The target is a YlxR domain-containing protein from Actinomycetes, with the sequence: MRTCVGCRSRAVKSELLRVVAGGAGAERALVPDLDGRLPGRGAYLHPSQGCLDQAERRRAFSRALRAEGPLDDLELRRWLAEHEDRPGRPQRPAGTDEGDTT

The starting design is a 94-residue minibinder: PLFSFINFNNLTDKNLAKYLDYMKKNSDKMPSGVLFFYLAVIVNRGKFESEKVVDQALEFLDIIRKKSKYPSYYLDYMEKLLKKRKKKLKKKKQ

The two are predicted to dock like this:
């Protein structure tokens, strides 16, 4: 069980994306660890724009990854957009399952 | 061309060669974290069916290593995976 840094809900690790800080200095970015094999400190996130938005607003990645300075999330956001739009997407446990209001 | 041309769902050798060529030519304008992002995705999702494309990825990795202020264990791990893949391709194509 791991906690999503976005919505703060607990979930099995297989439902979460592990994210690490890649790069150096002021040029670091959020990097997906797709196979869960990258060493070092990681943070877990539901693979959704909603949870990424929540984590960004709370600056959760900087705290969870112990990263000094900014972490670029643009490429992770683009990657999630491509994967979040897949057909047959299951109902998400992250509390955004009532998205019919949009 | 913009980064939007990269299709993460179709990383065949043809597409990998195109993406790697673009990123190597534009690496000076890209933050090291963004370069790490694309290398990580390519190594984990790429087909790598020829030695030529594996060598292109290793060249890209070396560019990232030279931009990094400090050694990265991510780069060392990914280099090991690429070299292992290259060794397998050599055995099949003798």
């Amino acid at each position: 069980m791991r906690t999503c840094v976005g919505c703060r809900s607990r979930a099995v690790k297989s439902e979460l994306l592990r994210v690490v800080a890649g790069g150096a200095g002021a040029e670091r970015a959020l990097v997906p660890d797709l196979d869960g094999r990258l060493p070092g400190r990681g943070a877990y996130l539901h693979p959704s724009q909603g949870c990424l938005d929540q984590a960004e607003r709370r600056r959760a990645f900087s705290r969870a990854l112990r990263a000094e300075g900014p972490l670029d999330d643009l490429e992770l956001r683009r990657w999630l957009a491509e994967h979040e739009d897949r057909p047959g997407r299951p109902q998400r446990p992250a509390g955004t399952d009532e998205g019919d209001t949009t | 061309p913009l980064f939007s041309f990269i299709n993460f769902n179709n990383l065949t050798d043809k597409n990998l060669a195109k993406y790697l060529d673009y990123m190597k030519k534009n690496s000076d304008k890209m933050p090291s974290g963004v370069l790490f992002f694309y290398l990580a995705v390519i190594v984990n999702r790429g087909k790598f069916e020829s030695e030529k494309v594996v060598d292109q990825a290793l060249e890209f990795l070396d560019i990232i290593r030279k931009k990094s202020k400090y050694p990265s264990y991510y780069l060392d791990y990914m280099e090991k995976l690429l070299k292992k893949r290259k060794k397998k391709l050599k055995k099949k194509k003798q």

The site spans a helical face of the target (Glu75, Leu76, Arg78, Trp79, Glu82), neighbouring strands that carry Val31 and Pro32, and loops around Glu27 and from Leu34 to Pro39. The binder lays its second helix across these elements, while its N-terminal loop meets the helical face and its fourth helix meets Arg37, Leu38 and Pro39. All structures and binding outcomes here are computed predictions, with no assay behind them. Each trial mutates the baseline, meaning the best binder so far, and is compared with it.

Trial 1 introduces p.Tyr38Asp in the second helix, where the tyrosine rests against target Glu75 and hydrogen-bonds to it. Predicted affinity decreases, and the model cannot place the variant reliably. Aspartate probably falls short of the old contact while bringing a negative charge near an acidic side chain.

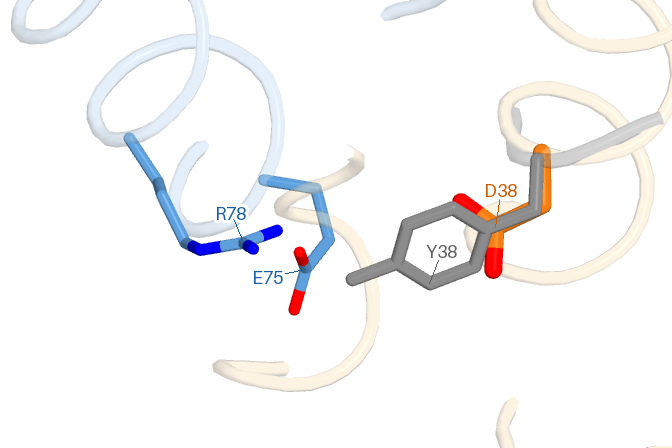
Binder p.Tyr38Asp near target Glu75 and Arg78, with the old side chain gray, the new one orange and target residues blue. In every panel, a dashed line is a polar contact in that particular model; the text follows the consensus of the predictions, so the two can differ.

In trial 2, p.Ser32Tyr replaces a serine that hydrogen-bonds to the backbone of target Ala24 and, through its own backbone, to Glu27. The variant comes out behind in the prediction, with no dependable binding geometry. A large ring may not fit where a short hydroxyl side chain approaches the loop so closely.

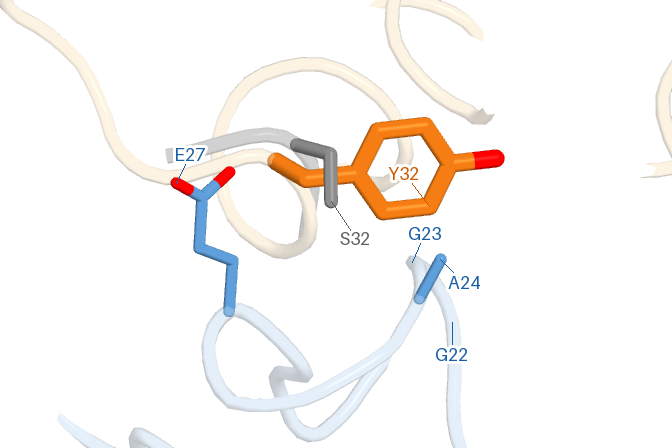
Binder p.Ser32Tyr beside target Gly22, Gly23, Ala24 and Glu27.

Trial 3 tests p.Pro31Asp just before the second helix, where the proline lies against target Glu27. Predicted affinity is lower, and the binder's placement becomes uncertain. Repulsion between the two carboxylates is a plausible cause, as is the loss of proline's rigidity.

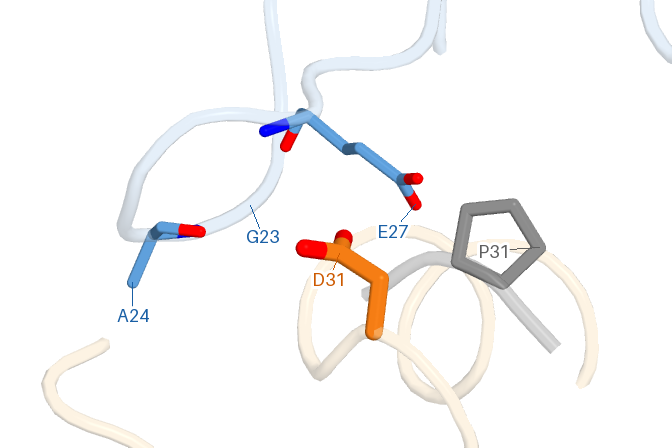
Binder p.Pro31Asp with target Gly23, Ala24 and Glu27.

Trial 4, p.Phe37Tyr, adds a hydroxyl to a second-helix ring nestled among target Val31, Pro32, Glu75, Leu76 and Trp79. By the model, this variant is less likely to bind. No trustworthy complex emerges, but the largely nonpolar pocket may offer the hydroxyl neither room nor a partner to replace the water it must shed.

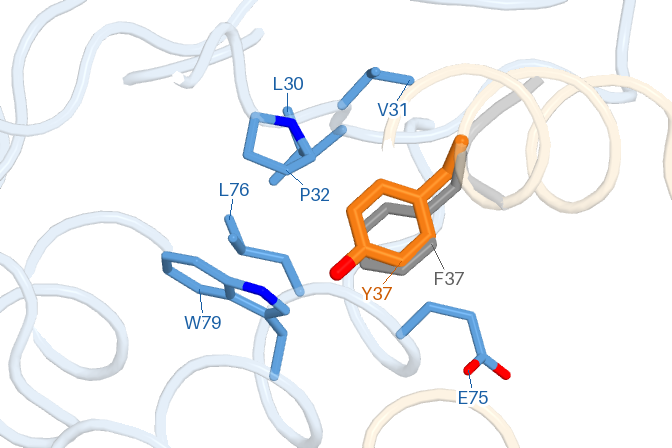
Binder p.Phe37Tyr among target Val31, Pro32, Glu75, Leu76 and Trp79.

Trial 5 makes p.Ser4Phe in the N-terminal loop, at a serine that only grazes target Arg78. Predicted affinity increases, and the variant becomes the baseline. The phenylalanine forms no consistent contact with the target, so the contacts do not explain the gain.

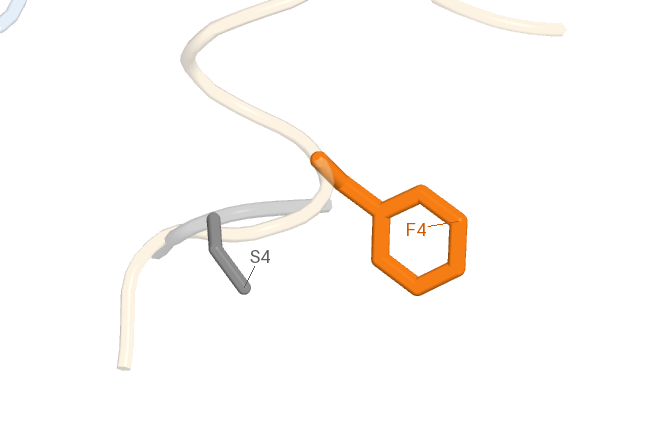
Binder p.Ser4Phe, with no target residue near enough to be drawn.

Trial 6 combines two mutations, p.Ile6Leu/p.Tyr38Leu. The loop isoleucine brushes target Glu82, while the tyrosine holds its hydrogen bond to Glu75. The pair comes out far behind in the prediction and cannot be positioned with confidence. Leucine's inability to make that bond is a reasonable explanation, consistent with trial 1, although the change at position 6 may also contribute.

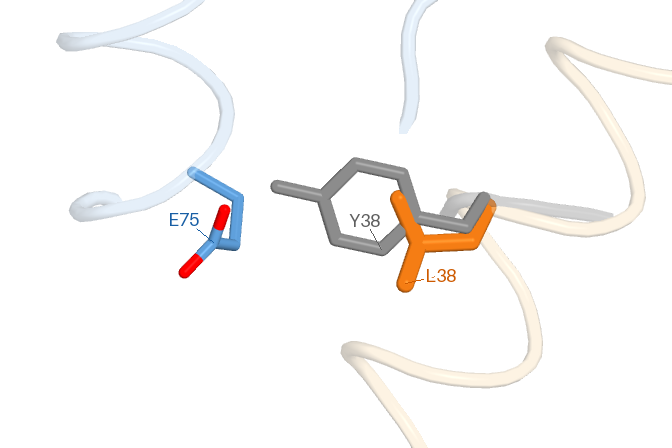
Binder p.Tyr38Leu next to target Glu75.

In trial 7, p.Tyr77Asp alters a fourth-helix tyrosine that lies along target Arg37, Leu38 and Pro39. Predicted affinity decreases sharply, leaving the bound arrangement unresolved. Although aspartate could in principle pair with the arginine, it apparently cannot make up for the broad surface of the ring.

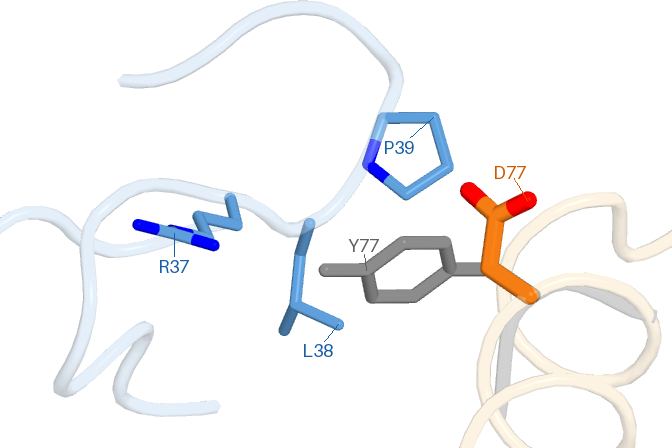
Binder p.Tyr77Asp facing target Arg37, Leu38 and Pro39.

Trial 8 applies p.Tyr73Ser one turn earlier in that helix, where the tyrosine leans on target Pro39. Predicted affinity is higher, so Ser73 joins Phe4 in the baseline. The serine still touches Pro39, which suggests that the ring is unnecessary here and that a smaller residue lets the helix settle more comfortably against the loop.

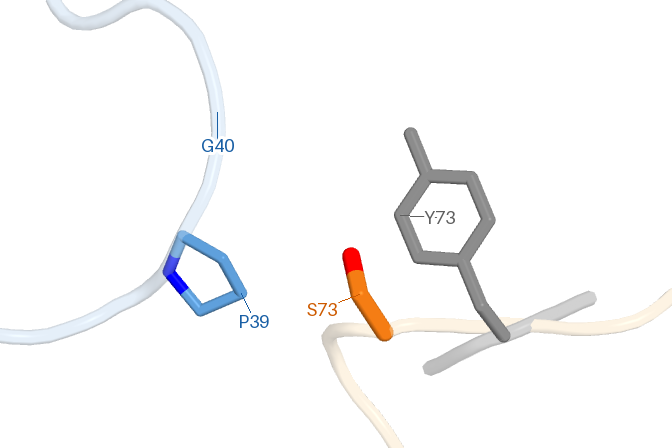
Binder p.Tyr73Ser beside target Pro39 and Gly40.

Trial 9 changes the adjacent residue with p.Tyr74Arg, replacing a ring in contact with target Val31 and Leu38. The model rates the variant much less likely to bind and finds no reliable placement for it. These aliphatic target residues probably make poor neighbours for a flexible, charged side chain.

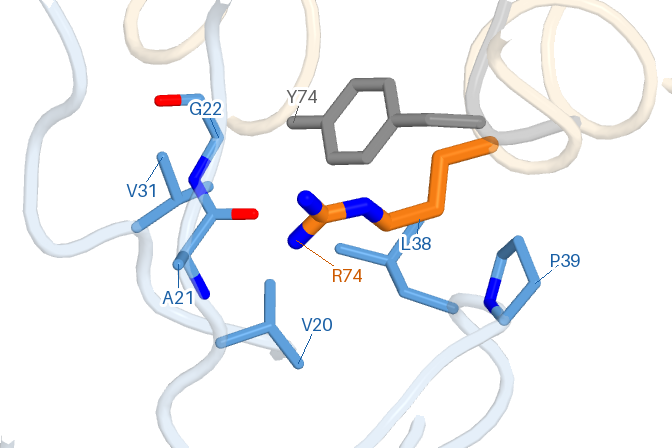
Binder p.Tyr74Arg near target Val20, Val31, Leu38 and Pro39.

Trial 10, p.Phe5Leu/p.Phe8His, concerns the N-terminal loop, where binder Phe5 has marginal contact with target Arg78 and binder Phe8 sits against target Trp79. Predicted affinity decreases. Leu5 makes no lasting contact, while His8 lies against target Glu82 and hydrogen-bonds to both Glu82 and Arg86. The binder also shifts: its Ser32 gains a hydrogen bond to target Glu27, its Ser73 leaves Pro39, and its Tyr74 trades Val31 for Val20 and a hydrogen bond to the Pro39 backbone. The new polar contacts may not repay the lost aromatic packing, but this trial cannot separate the two mutations.

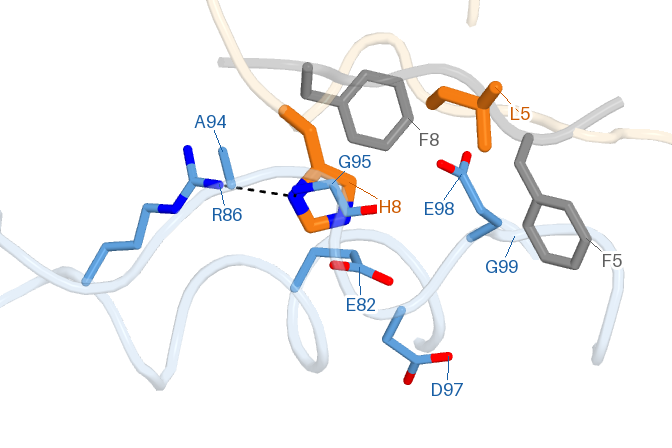
Binder p.Phe5Leu/p.Phe8His with target residues including Glu82 and Arg86.

Trial 11 repeats p.Phe37Tyr on the present baseline, in which the ring contacts target Val31, Pro32, Glu75 and Leu76. Predicted affinity is far lower, and the complex is again poorly defined. The mutations at binder positions 4 and 73 seem to do nothing to accommodate a hydroxyl in this pocket.

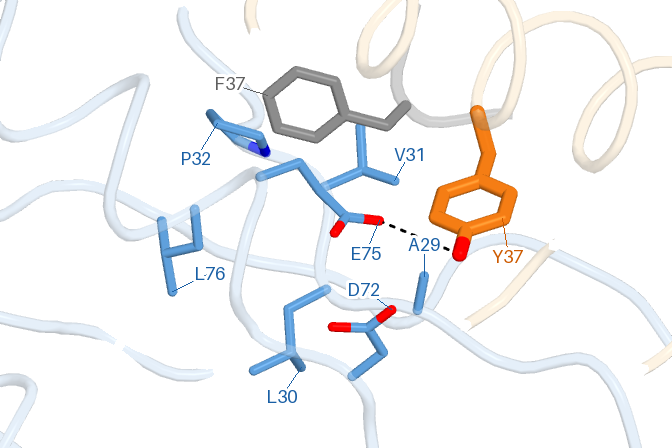
Binder p.Phe37Tyr with target Val31, Pro32, Glu75 and Leu76.

In trial 12, p.Tyr77Arg puts a long, basic side chain in place of the ring that covers target Arg37, Leu38 and Pro39. The variant falls far behind in the prediction, without a credible bound structure. Repulsion from Arg37 may play a part, but since both charges fare badly here, loss of the ring is the simpler explanation.

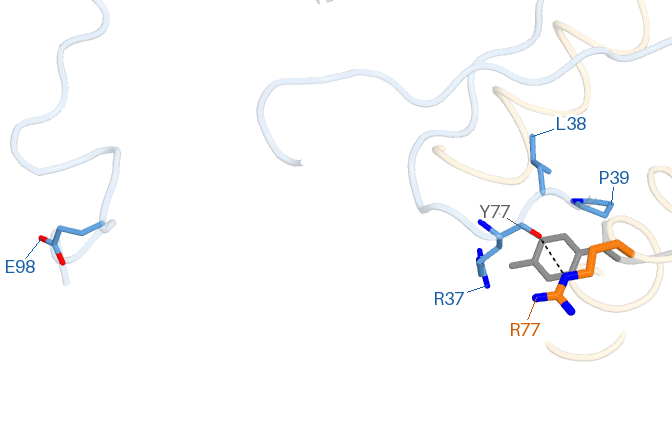
Binder p.Tyr77Arg near target Arg37, Leu38, Pro39 and Glu98.

Trial 13 tests p.Val41Met/p.Tyr77Leu. The valine, in the second helix, only just reaches target Pro32 and Leu34, and the tyrosine again spans Arg37 to Pro39. Predicted affinity decreases steeply, and the model cannot say where the binder sits. Hydrophobicity alone may be insufficient at position 77, though crowding by the longer methionine could also be responsible.

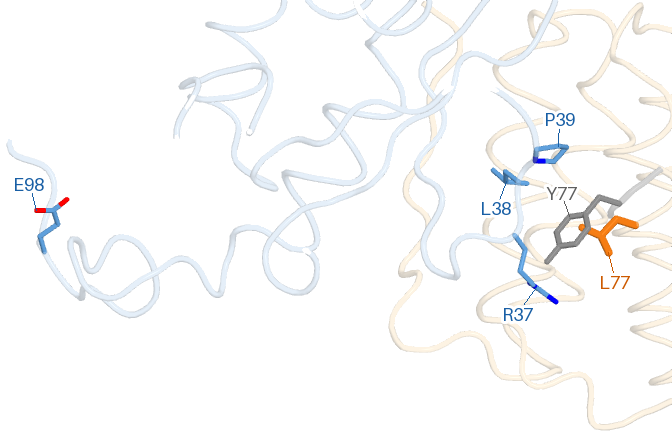
Binder p.Tyr77Leu alongside target Arg37, Leu38, Pro39 and Glu98.

Trial 14 introduces p.Asn44Ile further along the second helix, where the asparagine abuts target Leu34. The variant comes out ahead in the prediction and is carried forward. Ile44 touches both Leu34 and Asp35 of the target, and binder Tyr77 now reaches Asp35 as well. A branched nonpolar side chain probably complements the leucine better than an amide does.

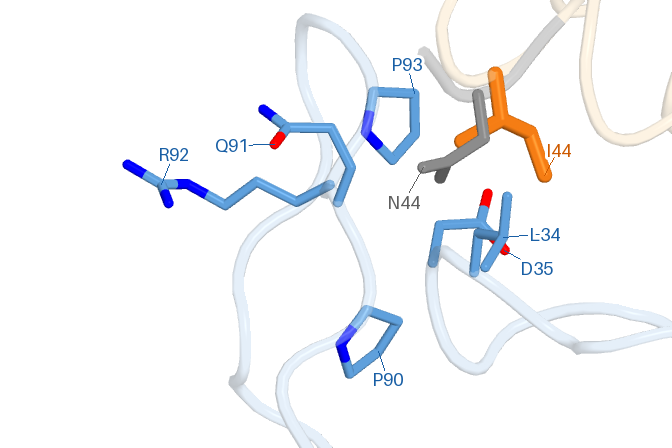
Binder p.Asn44Ile with target Leu34, Asp35 and Pro90 to Pro93.

Trial 15, p.Phe4Ser/p.Val34Thr, restores serine at a position now in slight contact with target Arg78 and replaces a second-helix valine lying against Glu75. By the model, the variant is more likely to bind, and both mutations enter the baseline. Ser4 has no persistent partner, and Thr34 keeps the contact with Glu75. Target Arg78 loses its hydrogen bonds to the binder's Ile6 backbone and Tyr38, along with its contact with Phe8. Threonine, similar to valine in shape but polar, may better suit the acidic neighbour, although no new hydrogen bond appears and neither mutation can be credited alone.

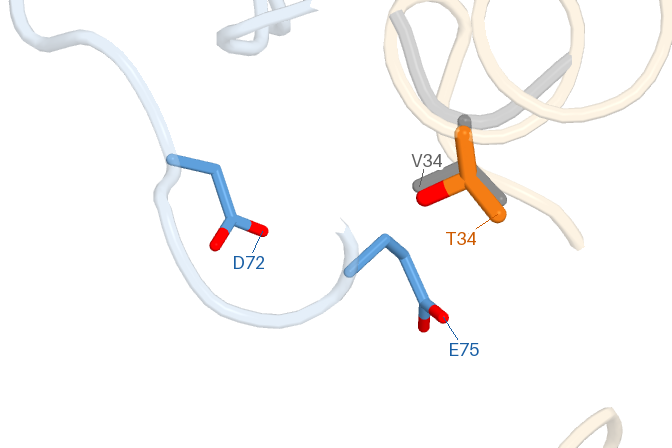
Binder p.Val34Thr near target Asp72 and Glu75.

Trial 16 makes p.Phe8His by itself, at a ring that now rests on target Trp79 and Glu82. Predicted affinity is much lower. The histidine stays against Glu82 and hydrogen-bonds to it, and binder Met78 gains a contact with target Leu38, but position 8 no longer meets Trp79. As in trial 10, nonpolar packing against the tryptophan appears to be worth more than added hydrogen bonding.

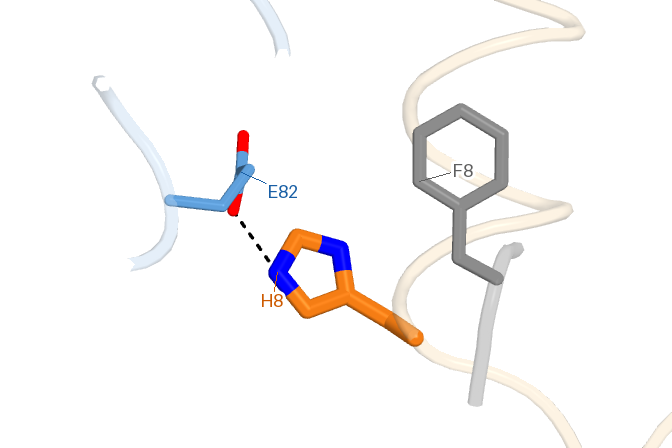
Binder p.Phe8His beside target Glu82.

Trial 17 applies p.Gly33Ser/p.Phe37Tyr to the second helix. The glycine shares a backbone-to-backbone hydrogen bond with target Glu27, and the phenylalanine occupies the pocket between Val31, Pro32, Glu75, Leu76 and Trp79. The pair comes out far behind in the prediction, with no well-defined complex. Tyr37 alone could account for this, given trials 4 and 11, so the effect of Ser33 remains unknown.

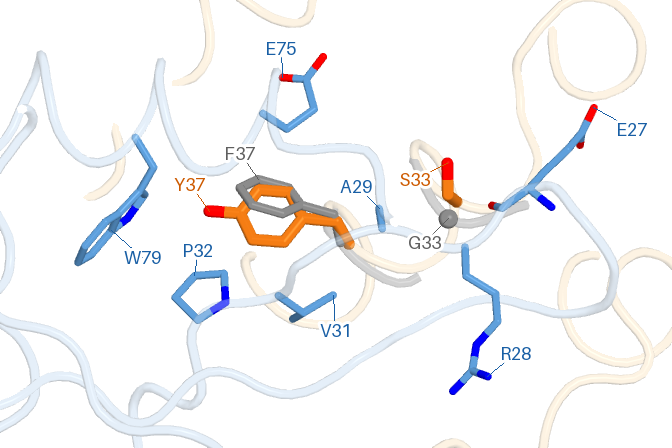
Binder p.Gly33Ser/p.Phe37Tyr with target Glu27, Val31, Pro32, Glu75 and Trp79.

The best design of the series is the variant from trial 15, which differs from the start by p.Val34Thr/p.Asn44Ile/p.Tyr73Ser. Its predicted affinity is far higher than that of the starting design, and its interface is modelled with confidence.

Its sequence is: PLFSFINFNNLTDKNLAKYLDYMKKNSDKMPSGTLFFYLAVIVIRGKFESEKVVDQALEFLDIIRKKSKYPSSYLDYMEKLLKKRKKKLKKKKQ

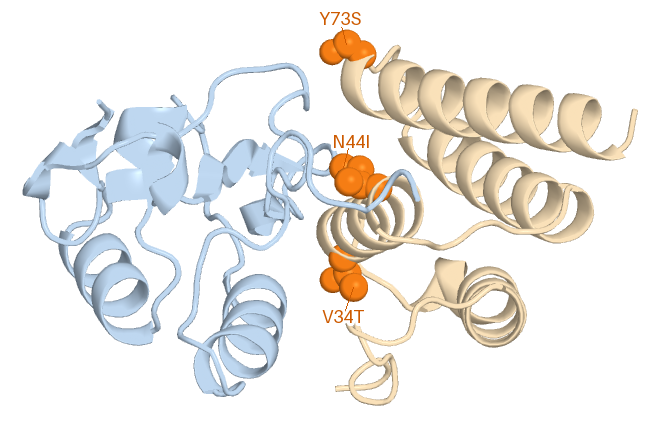
The whole final complex, with the target pale blue, the binder pale orange and the side chains that differ from the start as orange spheres.

Against this target, the predictions favor a binder anchored by aromatic side chains: Phe37 in the pocket between the target's strands and helix, Phe8 against Trp79, Tyr38 hydrogen-bonded to Glu75, and Tyr74 and Tyr77 on the loop around Leu38. Beside these anchors they favor a nonpolar isoleucine at binder position 44, facing target Leu34, and a small serine at 73, facing Pro39. Threonine at 34 is compatible with target Glu75, though its benefit is not isolated. At the target's Glu27 loop, the preferred design keeps the compact Pro31, Ser32 and Gly33, with the latter two supplying backbone hydrogen bonds.

The predictions disfavor a hydroxyl on the ring at binder position 37, histidine at 8, a bulky residue at 32, aspartate at 31 or 38 near the target's glutamates, and charged replacements for the tyrosines at 74 and 77. An added hydrogen bond or a possible salt bridge appears to be a poor exchange for a well-seated aromatic ring.